# Fitting a Nanobody to Holo-[Acyl-Carrier-Protein] Synthase

The site on bacterial holo-[acyl-carrier-protein] synthase posed a problem of mixed chemistry. Aromatic and aliphatic side chains lay among charged ones, so a binder had to cover nonpolar surface without stranding charges away from water.

Target sequence: MIVGLGIDLVEIERIRRAMKNPRFVYRILTDSERALCTTPARVAGRWAAKEAVYKAVGLPLCWHDIEILQDHLGAPRVQIHSHQYDGKRLRLQVSITHERSHAAAVATLERVVMQVPTVS

Starting nanobody sequence: QLQLQESGPGLVKPSETLSLTCTVSGGSISDSDVNWGWIRQPPGKGLEWIGHIFLGVATYYNPSLENRVTISVDTSKNQFSLKLSSVTAADTAVYYCARSRFIRGYFDHRGQGTLVTVSS

Backbone model:
Amino acid sequence: MIVGLGIDLVEIERIRRAMKNPRFVYRILTDSERALCTTPARVAGRWAAKEAVYKAVGLPLCWHDIEILQDHLGAPRVQIHSHQYDGKRLRLQVSITHERSHAAAVATLERVVMQVPTVS
Amino acid sequence: QLQLQESGPGLVKPSETLSLTCTVSGGSISDSDVNWGWIRQPPGKGLEWIGHIFLGVATYYNPSLENRVTISVDTSKNQFSLKLSSVTAADTAVYYCARSRFIRGYFDHRGQGTLVTVSS
Repeated sequence: MIVGLGIDLVEIERIRRAMKNPRFVYRILTDSERALCTTPARVAGRWAAKEAVYKAVGLPLCWHDIEILQDHLGAPRVQIHSHQYDGKRLRLQVSITHERSHAAAVATLERVVMQVPTVS
Repeated sequence: QLQLQESGPGLVKPSETLSLTCTVSGGSISDSDVNWGWIRQPPGKGLEWIGHIFLGVATYYNPSLENRVTISVDTSKNQFSLKLSSVTAADTAVYYCARSRFIRGYFDHRGQGTLVTVSS
């Protein structure tokens, strides 16, 4: 059952200007994320994704509490680093896209129904 | 020792513009690590988020106020400001300037507050 939904859109140029201050990227991205996000478009994608995740989850989260890495196929993999977040009963998914000028992201939060084995 | 202090008129006539300034001391408003924003508390009601700015990147407003509200920054004076146009008696409240390291709406530091009364 979907219990949260978030979407965000950000202009890449605004992110590029913010990146002129090197503290900006350190504030919004973890060390692992910075290794993956070396361009303004990729940084903007993570910004939009963390905004979308925040809206979907509804907890008081700082930027580093939301970590978005990649699996071996390049798909975003999101983790929440907060003891208020019940990751055992929640499934969080993120999709990120960008065009030449903007980055956008969507996040869905699902409550996982009790995993009693189903015999079909 | 970061300190935030609100200043501005305590009485505003209906239909006019409410204008407040927040002076930041013990830190720099150009700090890209935080959001700067405004909240208010109408008499007998809970806190209401007005808006916040992530300097150089984005400005976010409460949708119920977004047509009437502007937040701006003067880095040379280490100040940020609120303008709320076309005020009515419903805009009577204690107004607080605030800082947040959270993505949205949750403040970790705020000023003492200033009462603004809208009255003819």

All structures and binding effects here were computed predictions, not measurements. Residues are numbered sequentially along each chain, not by an antibody scheme. Each variant carried substitutions in the nanobody's binding loops (CDRs) and was compared with the reference, the best design up to that point.

## 1. S30V + S32D

In CDR1, Ser30 had no steady contact, while Ser32 shared a backbone hydrogen bond with target Arg27. The pair was predicted to be neutral and was not kept. Val30 remained unengaged, and Asp32 formed a salt bridge with target Arg23, perhaps merely trading one polar contact for another.

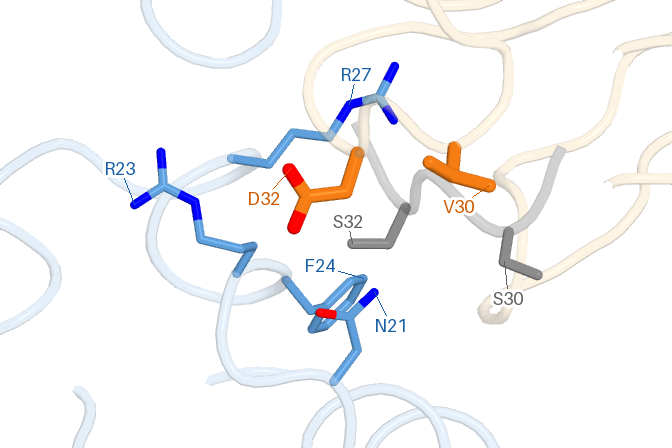
S32D and S30V near target Arg23 and Arg27, with old side chains gray, new ones orange and target residues blue. Throughout, dashed lines are the polar contacts of just the one model drawn; some don't hold up in repeat predictions, and the text doesn't count them.

## 2. F54H

Phe54 in CDR2 rested against target Phe24, Arg27, Trp47 and Trp63. Histidine was predicted to be deleterious, and the complex could not be modelled reliably. A polar ring probably suited this largely aromatic patch poorly.

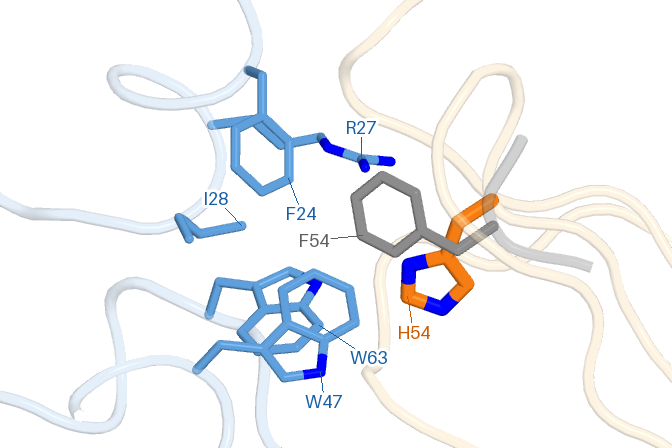
F54H among target Phe24, Arg27, Ile28, Trp47 and Trp63.

## 3. D31S + R101T

Asp31 in CDR1 formed a salt bridge with target Arg23, and Arg101 in CDR3 grazed target Cys62. Replacing both was predicted to be deleterious and left the binding geometry uncertain. Loss of the salt bridge was a plausible cause, although neither substitution was tested alone.

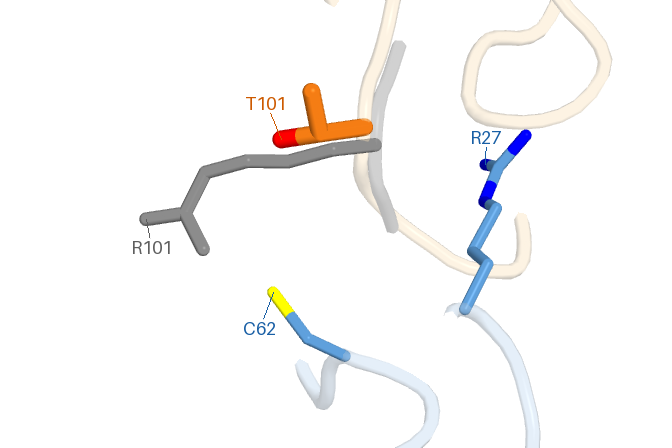
R101T with target Arg27 and Cys62.

## 4. F102G

Phe102 in CDR3 covered target loop residues Pro60, Leu61 and Cys62. The change to glycine was predicted to be deleterious, with no dependable placement of the nanobody. Removing the ring likely sacrificed nonpolar contact and loosened CDR3.

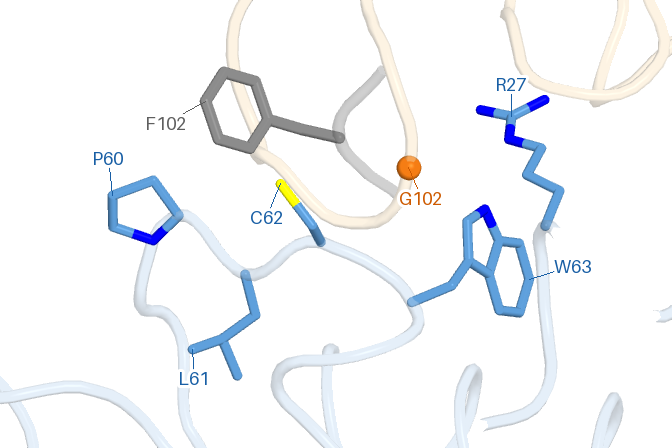
F102G, overlaid on the reference pose, near target Pro60, Leu61 and Cys62.

## 5. F54I + F102T

This variant replaced both Phe54, on the target's aromatic patch, and Phe102, on its loop. It was predicted to be deleterious and gave no trustworthy contacts. Two smaller side chains may have buried too little surface.

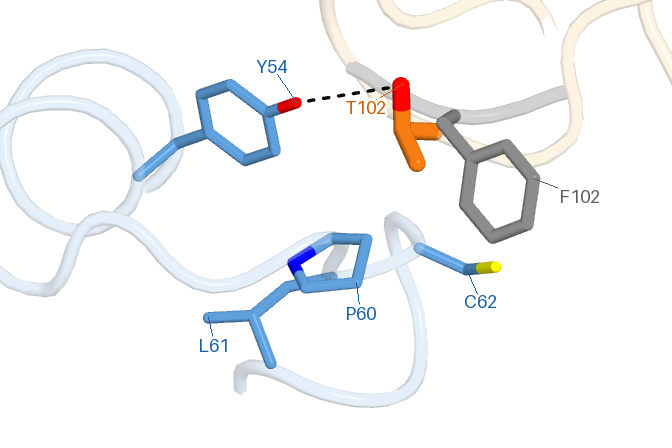
F102T beside target Tyr54, Pro60, Leu61 and Cys62.

## 6. F54Y + S100R

Phe54 on the aromatic patch gained a hydroxyl, while Ser100 in CDR3, which lacked a steady partner, became arginine. The combination was predicted to be deleterious, and its orientation was unresolved. Either a buried hydroxyl or an added bulky cation could have been responsible.

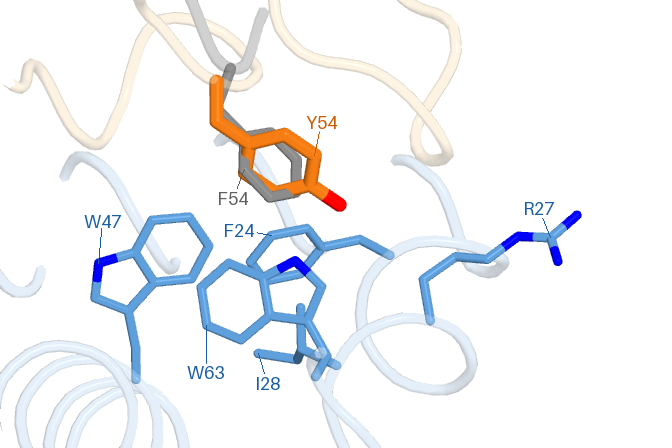
F54Y among target Phe24, Arg27, Ile28, Trp47 and Trp63.

## 7. A58M

Ala58 in CDR2 only brushed target Arg14. Methionine was predicted to be beneficial, and this variant became the reference. The longer side chain reached target Arg14, Ile15, Ala18, Phe24 and Trp47, while binder Leu55 gained contact with target Phe24 and Arg27. Flexible and nonpolar, methionine apparently filled a hollow that alanine had left vacant.

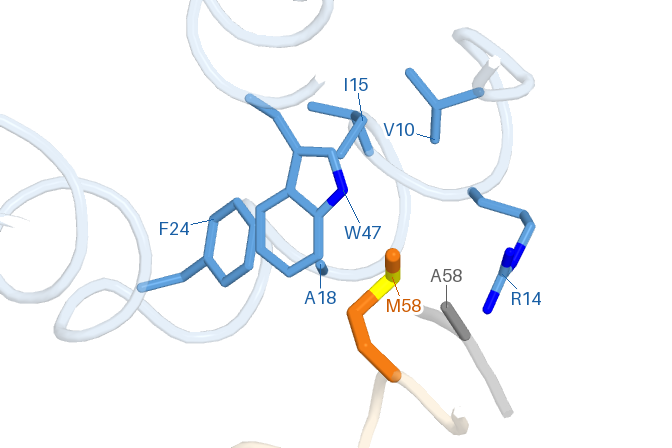
A58M with target Arg14, Ile15, Ala18, Phe24 and Trp47.

## 8. D33E + I103D

Asp33 in CDR1 had a backbone hydrogen bond with target Arg27. Ile103 in CDR3 nestled among target Tyr54, Leu61, Cys62 and Trp63, bonding backbone to backbone with Leu61. The variant was predicted to be strongly deleterious. No credible complex emerged, but burying a carboxylate in that nonpolar pocket was a likely cost.

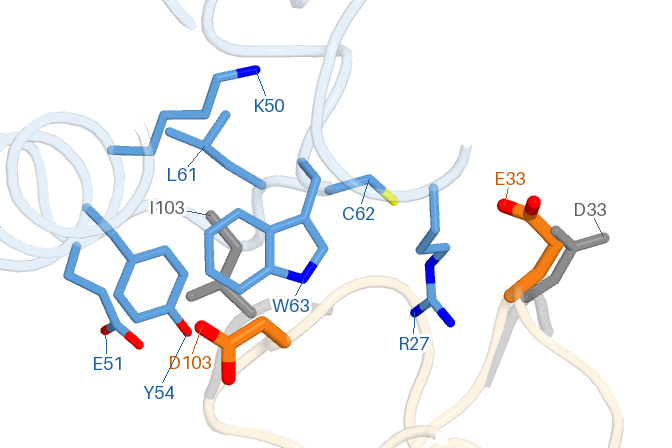
I103D and D33E, overlaid on the reference pose, with target Arg27, Tyr54, Leu61 and Trp63.

## 9. D33Q + I103W

Here Asp33, beside target Arg27, lost its charge, and Ile103 in the pocket became tryptophan. The effect was predicted to be strongly deleterious, with the pose left in doubt. Tryptophan may have been too large, though glutamine could also have contributed.

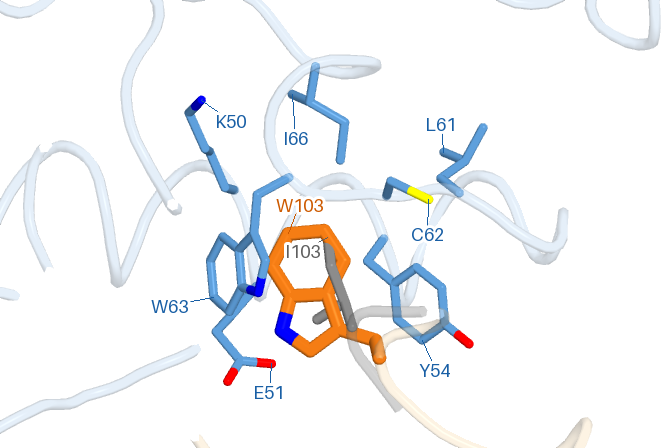
I103W among target Lys50, Tyr54, Leu61, Trp63 and Ile66.

## 10. S32Q + M58Q + I103Y + R104Q

Binder Ser32 contacted target Arg23 and Arg27, Met58 filled the hollow, and Ile103 occupied the pocket. Arg104 in CDR3 paired with target Glu51 and lay against Tyr54, close to the like charge of Lys55. Together the substitutions were predicted to be strongly deleterious. The interface could not be defined, possibly because nonpolar packing and a salt bridge were disturbed at once.

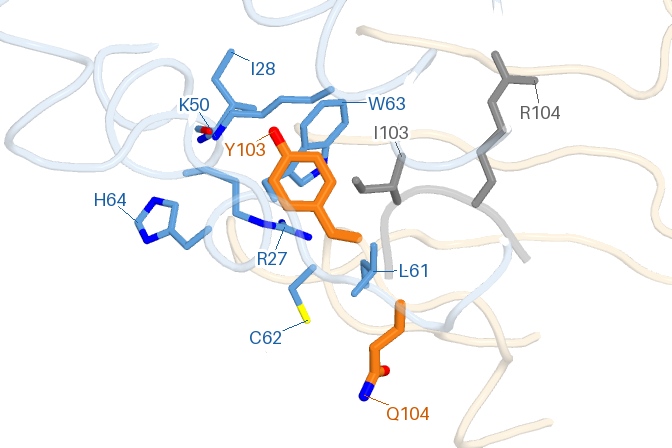
I103Y and R104Q, overlaid on the reference pose, near target Lys50, Leu61, Cys62 and Trp63.

## 11. F54I

In the reference, Phe54 touched target Phe24, Arg27, Ile28, Trp47 and Trp63. Isoleucine was predicted to be neutral, and phenylalanine was retained. Ile54 reached only the tryptophans, while binder Val34 and Asn35 gained hydrogen bonds to target Arg27. With Met58 present, at least, nonpolar character seemed sufficient without a ring.

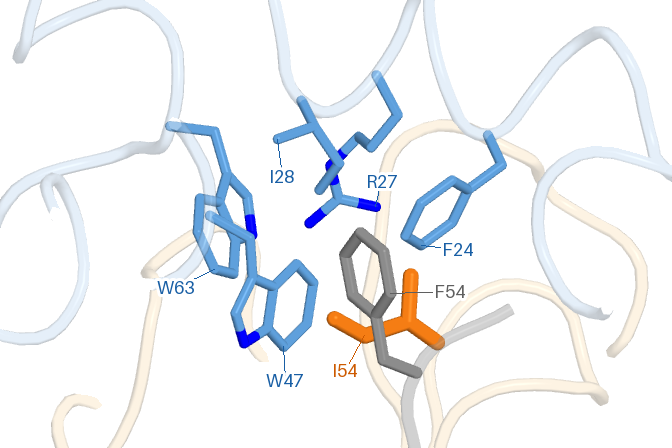
F54I among target Phe24, Arg27, Ile28, Trp47 and Trp63.

## 12. F102M + R104Y

Phe102 covered the target loop, and Arg104 engaged target Glu51 and Tyr54. Their replacement was predicted to be deleterious. Met102 preserved the loop contacts and Tyr104 still met target Tyr54, but the salt bridge vanished, and binder Tyr106 lost its packing against target Tyr54 and Leu59. These losses probably outweighed any relief of repulsion from target Lys55.

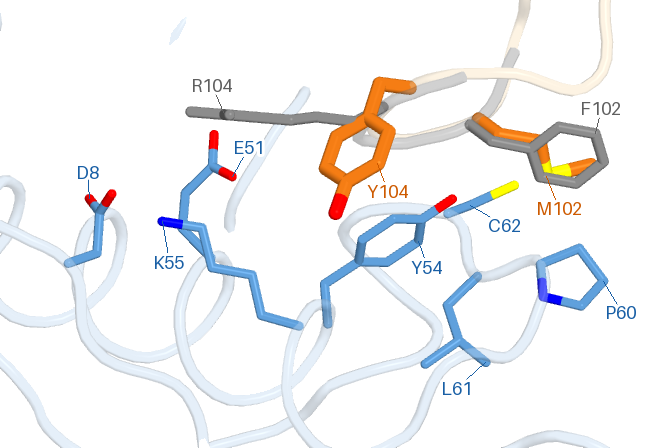
R104Y and F102M with target Glu51, Tyr54, Lys55, Pro60 and Leu61.

## 13. M58D + Y60N + F102V + Y106R

Met58 occupied the hollow and Phe102 covered the target loop. Tyr60 in CDR2 hydrogen-bonded to target Trp47 and Glu51, while Tyr106 in CDR3 contacted target Tyr54, Gly58, Leu59 and Pro60. This set was predicted to be strongly deleterious and yielded no reliable arrangement. Removing three rings while putting a charge in the hollow presumably dismantled much of the packing.

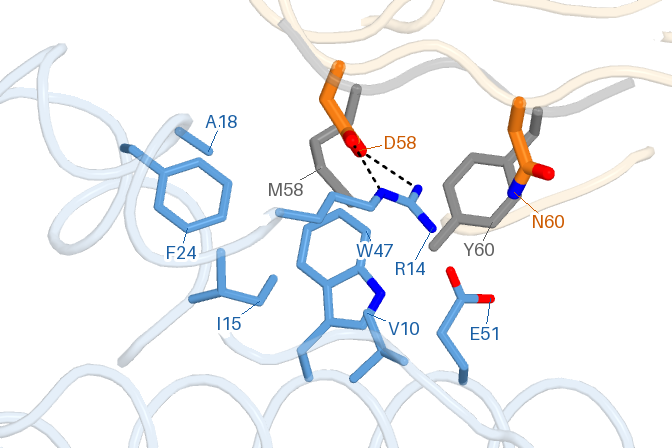
M58D and Y60N near target Arg14, Phe24, Trp47 and Glu51.

## 14. D33F

Asp33 met target Arg27 through a backbone hydrogen bond. Phenylalanine was predicted to be deleterious. It kept that bond and leaned against the arginine, but binder Ser32 lost its hydrogen bond to target Arg23. A negative charge probably suited these arginines better than a ring did.

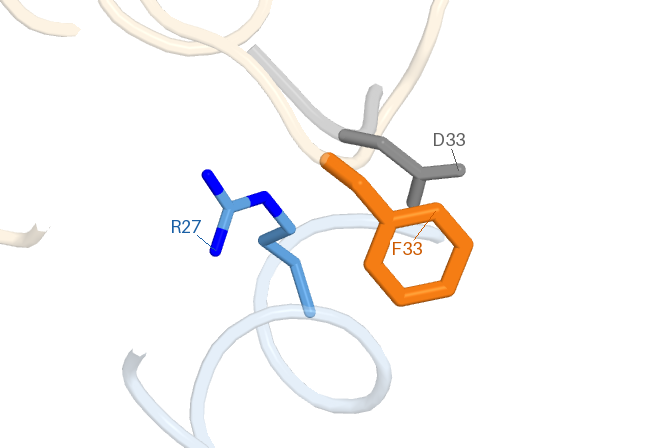
D33F beside target Arg27.

## 15. V34D + L55S + Y60R + I103L

Val34 in CDR1 skimmed target Arg27, and Leu55 in CDR2 touched target Phe24 and Arg27. Tyr60 bonded to target Trp47 and Glu51, and Ile103 filled the pocket. The variant was predicted to be beneficial, and all four substitutions entered the reference.

Arg60 formed salt bridges with target Asp8 and Glu51. Ser55 hydrogen-bonded to target Arg27, which also gained a salt bridge with binder Asp33. Leu103 kept the backbone bond to target Leu61 and reached Lys50, whereas Asp34 had no steady contact. Better charge pairing may have explained the gain, but no single substitution could be credited.

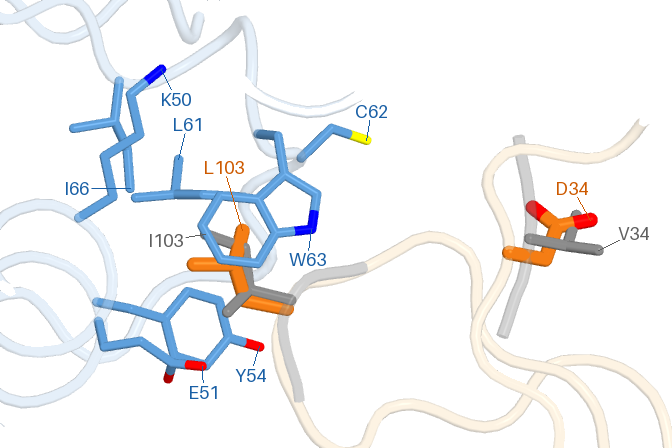
I103L and V34D, with target Lys50, Tyr54, Leu61, Trp63 and Ile66.

## 16. H52V + T59A

In CDR2, His52 had no steady target partner, and Thr59 made a backbone hydrogen bond to target Arg14. Predicted to be beneficial, the pair was carried forward. Val52 remained unengaged and Ala59 kept the bond. Binder Arg60 gained contact with target Trp47 but lost its bridge to Asp8, and binder Arg104 lost a backbone bond to target Tyr54. These contacts did not clearly explain the improvement.

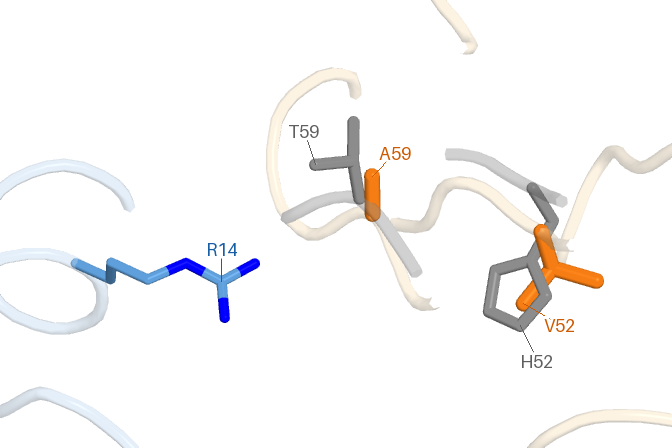
T59A and H52V with target Arg14.

## 17. M58W + A59Y + F102Y + G105F

Met58 filled the hollow and Phe102 covered the target loop, while Ala59 and CDR3's Gly105 made backbone hydrogen bonds to target Arg14 and Tyr54, respectively. Enlarging all four was predicted to be strongly deleterious. Trp58 additionally reached target Val10, and both new tyrosines preserved their positions' contacts, but Phe105 lost the bond to target Tyr54. Crowding, or loss of a backbone shape favored by glycine, may have been responsible.

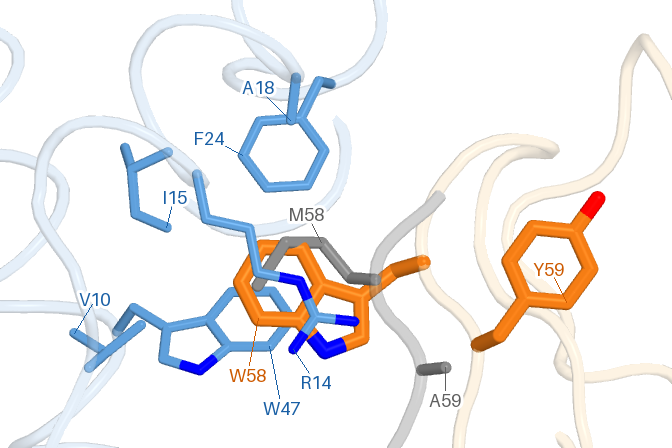
M58W and A59Y near target Val10, Arg14, Phe24 and Trp47.

## The resulting design

The best design was variant 16, combining V34D + H52V + L55S + A58M + T59A + Y60R + I103L. Its interface was modelled with confidence, and its predicted binding was far better than that of the starting nanobody.

Final sequence: QLQLQESGPGLVKPSETLSLTCTVSGGSISDSDDNWGWIRQPPGKGLEWIGVIFSGVMARYNPSLENRVTISVDTSKNQFSLKLSSVTAADTAVYYCARSRFLRGYFDHRGQGTLVTVSS

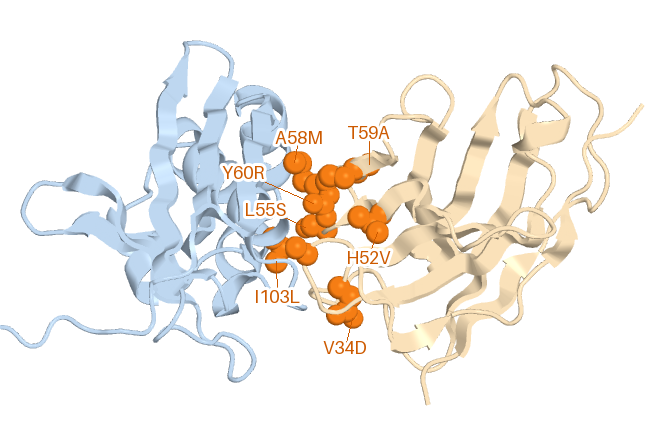
The final complex, with the target pale blue, the binder pale orange and side chains that differ from the start as orange spheres.

The predictions favored a nonpolar core on the binder: methionine at 58 in the hollow, phenylalanine or isoleucine at 54 against the target's tryptophans, leucine or isoleucine at 103 in the pocket, and Phe102 and Tyr106 over the target loop. Around that core they favored complementary polar groups, with binder Asp31, Asp33 and Ser55 facing target Arg23 or Arg27, and binder Arg60 and Arg104 facing target Glu51.

They disfavored histidine at binder position 54, glycine at 102 and phenylalanine at 33. On the weaker evidence of combined substitutions, they also argued against polar residues at 58, charged or aromatic residues at 103, loss of Arg104, and bulk in place of Gly105.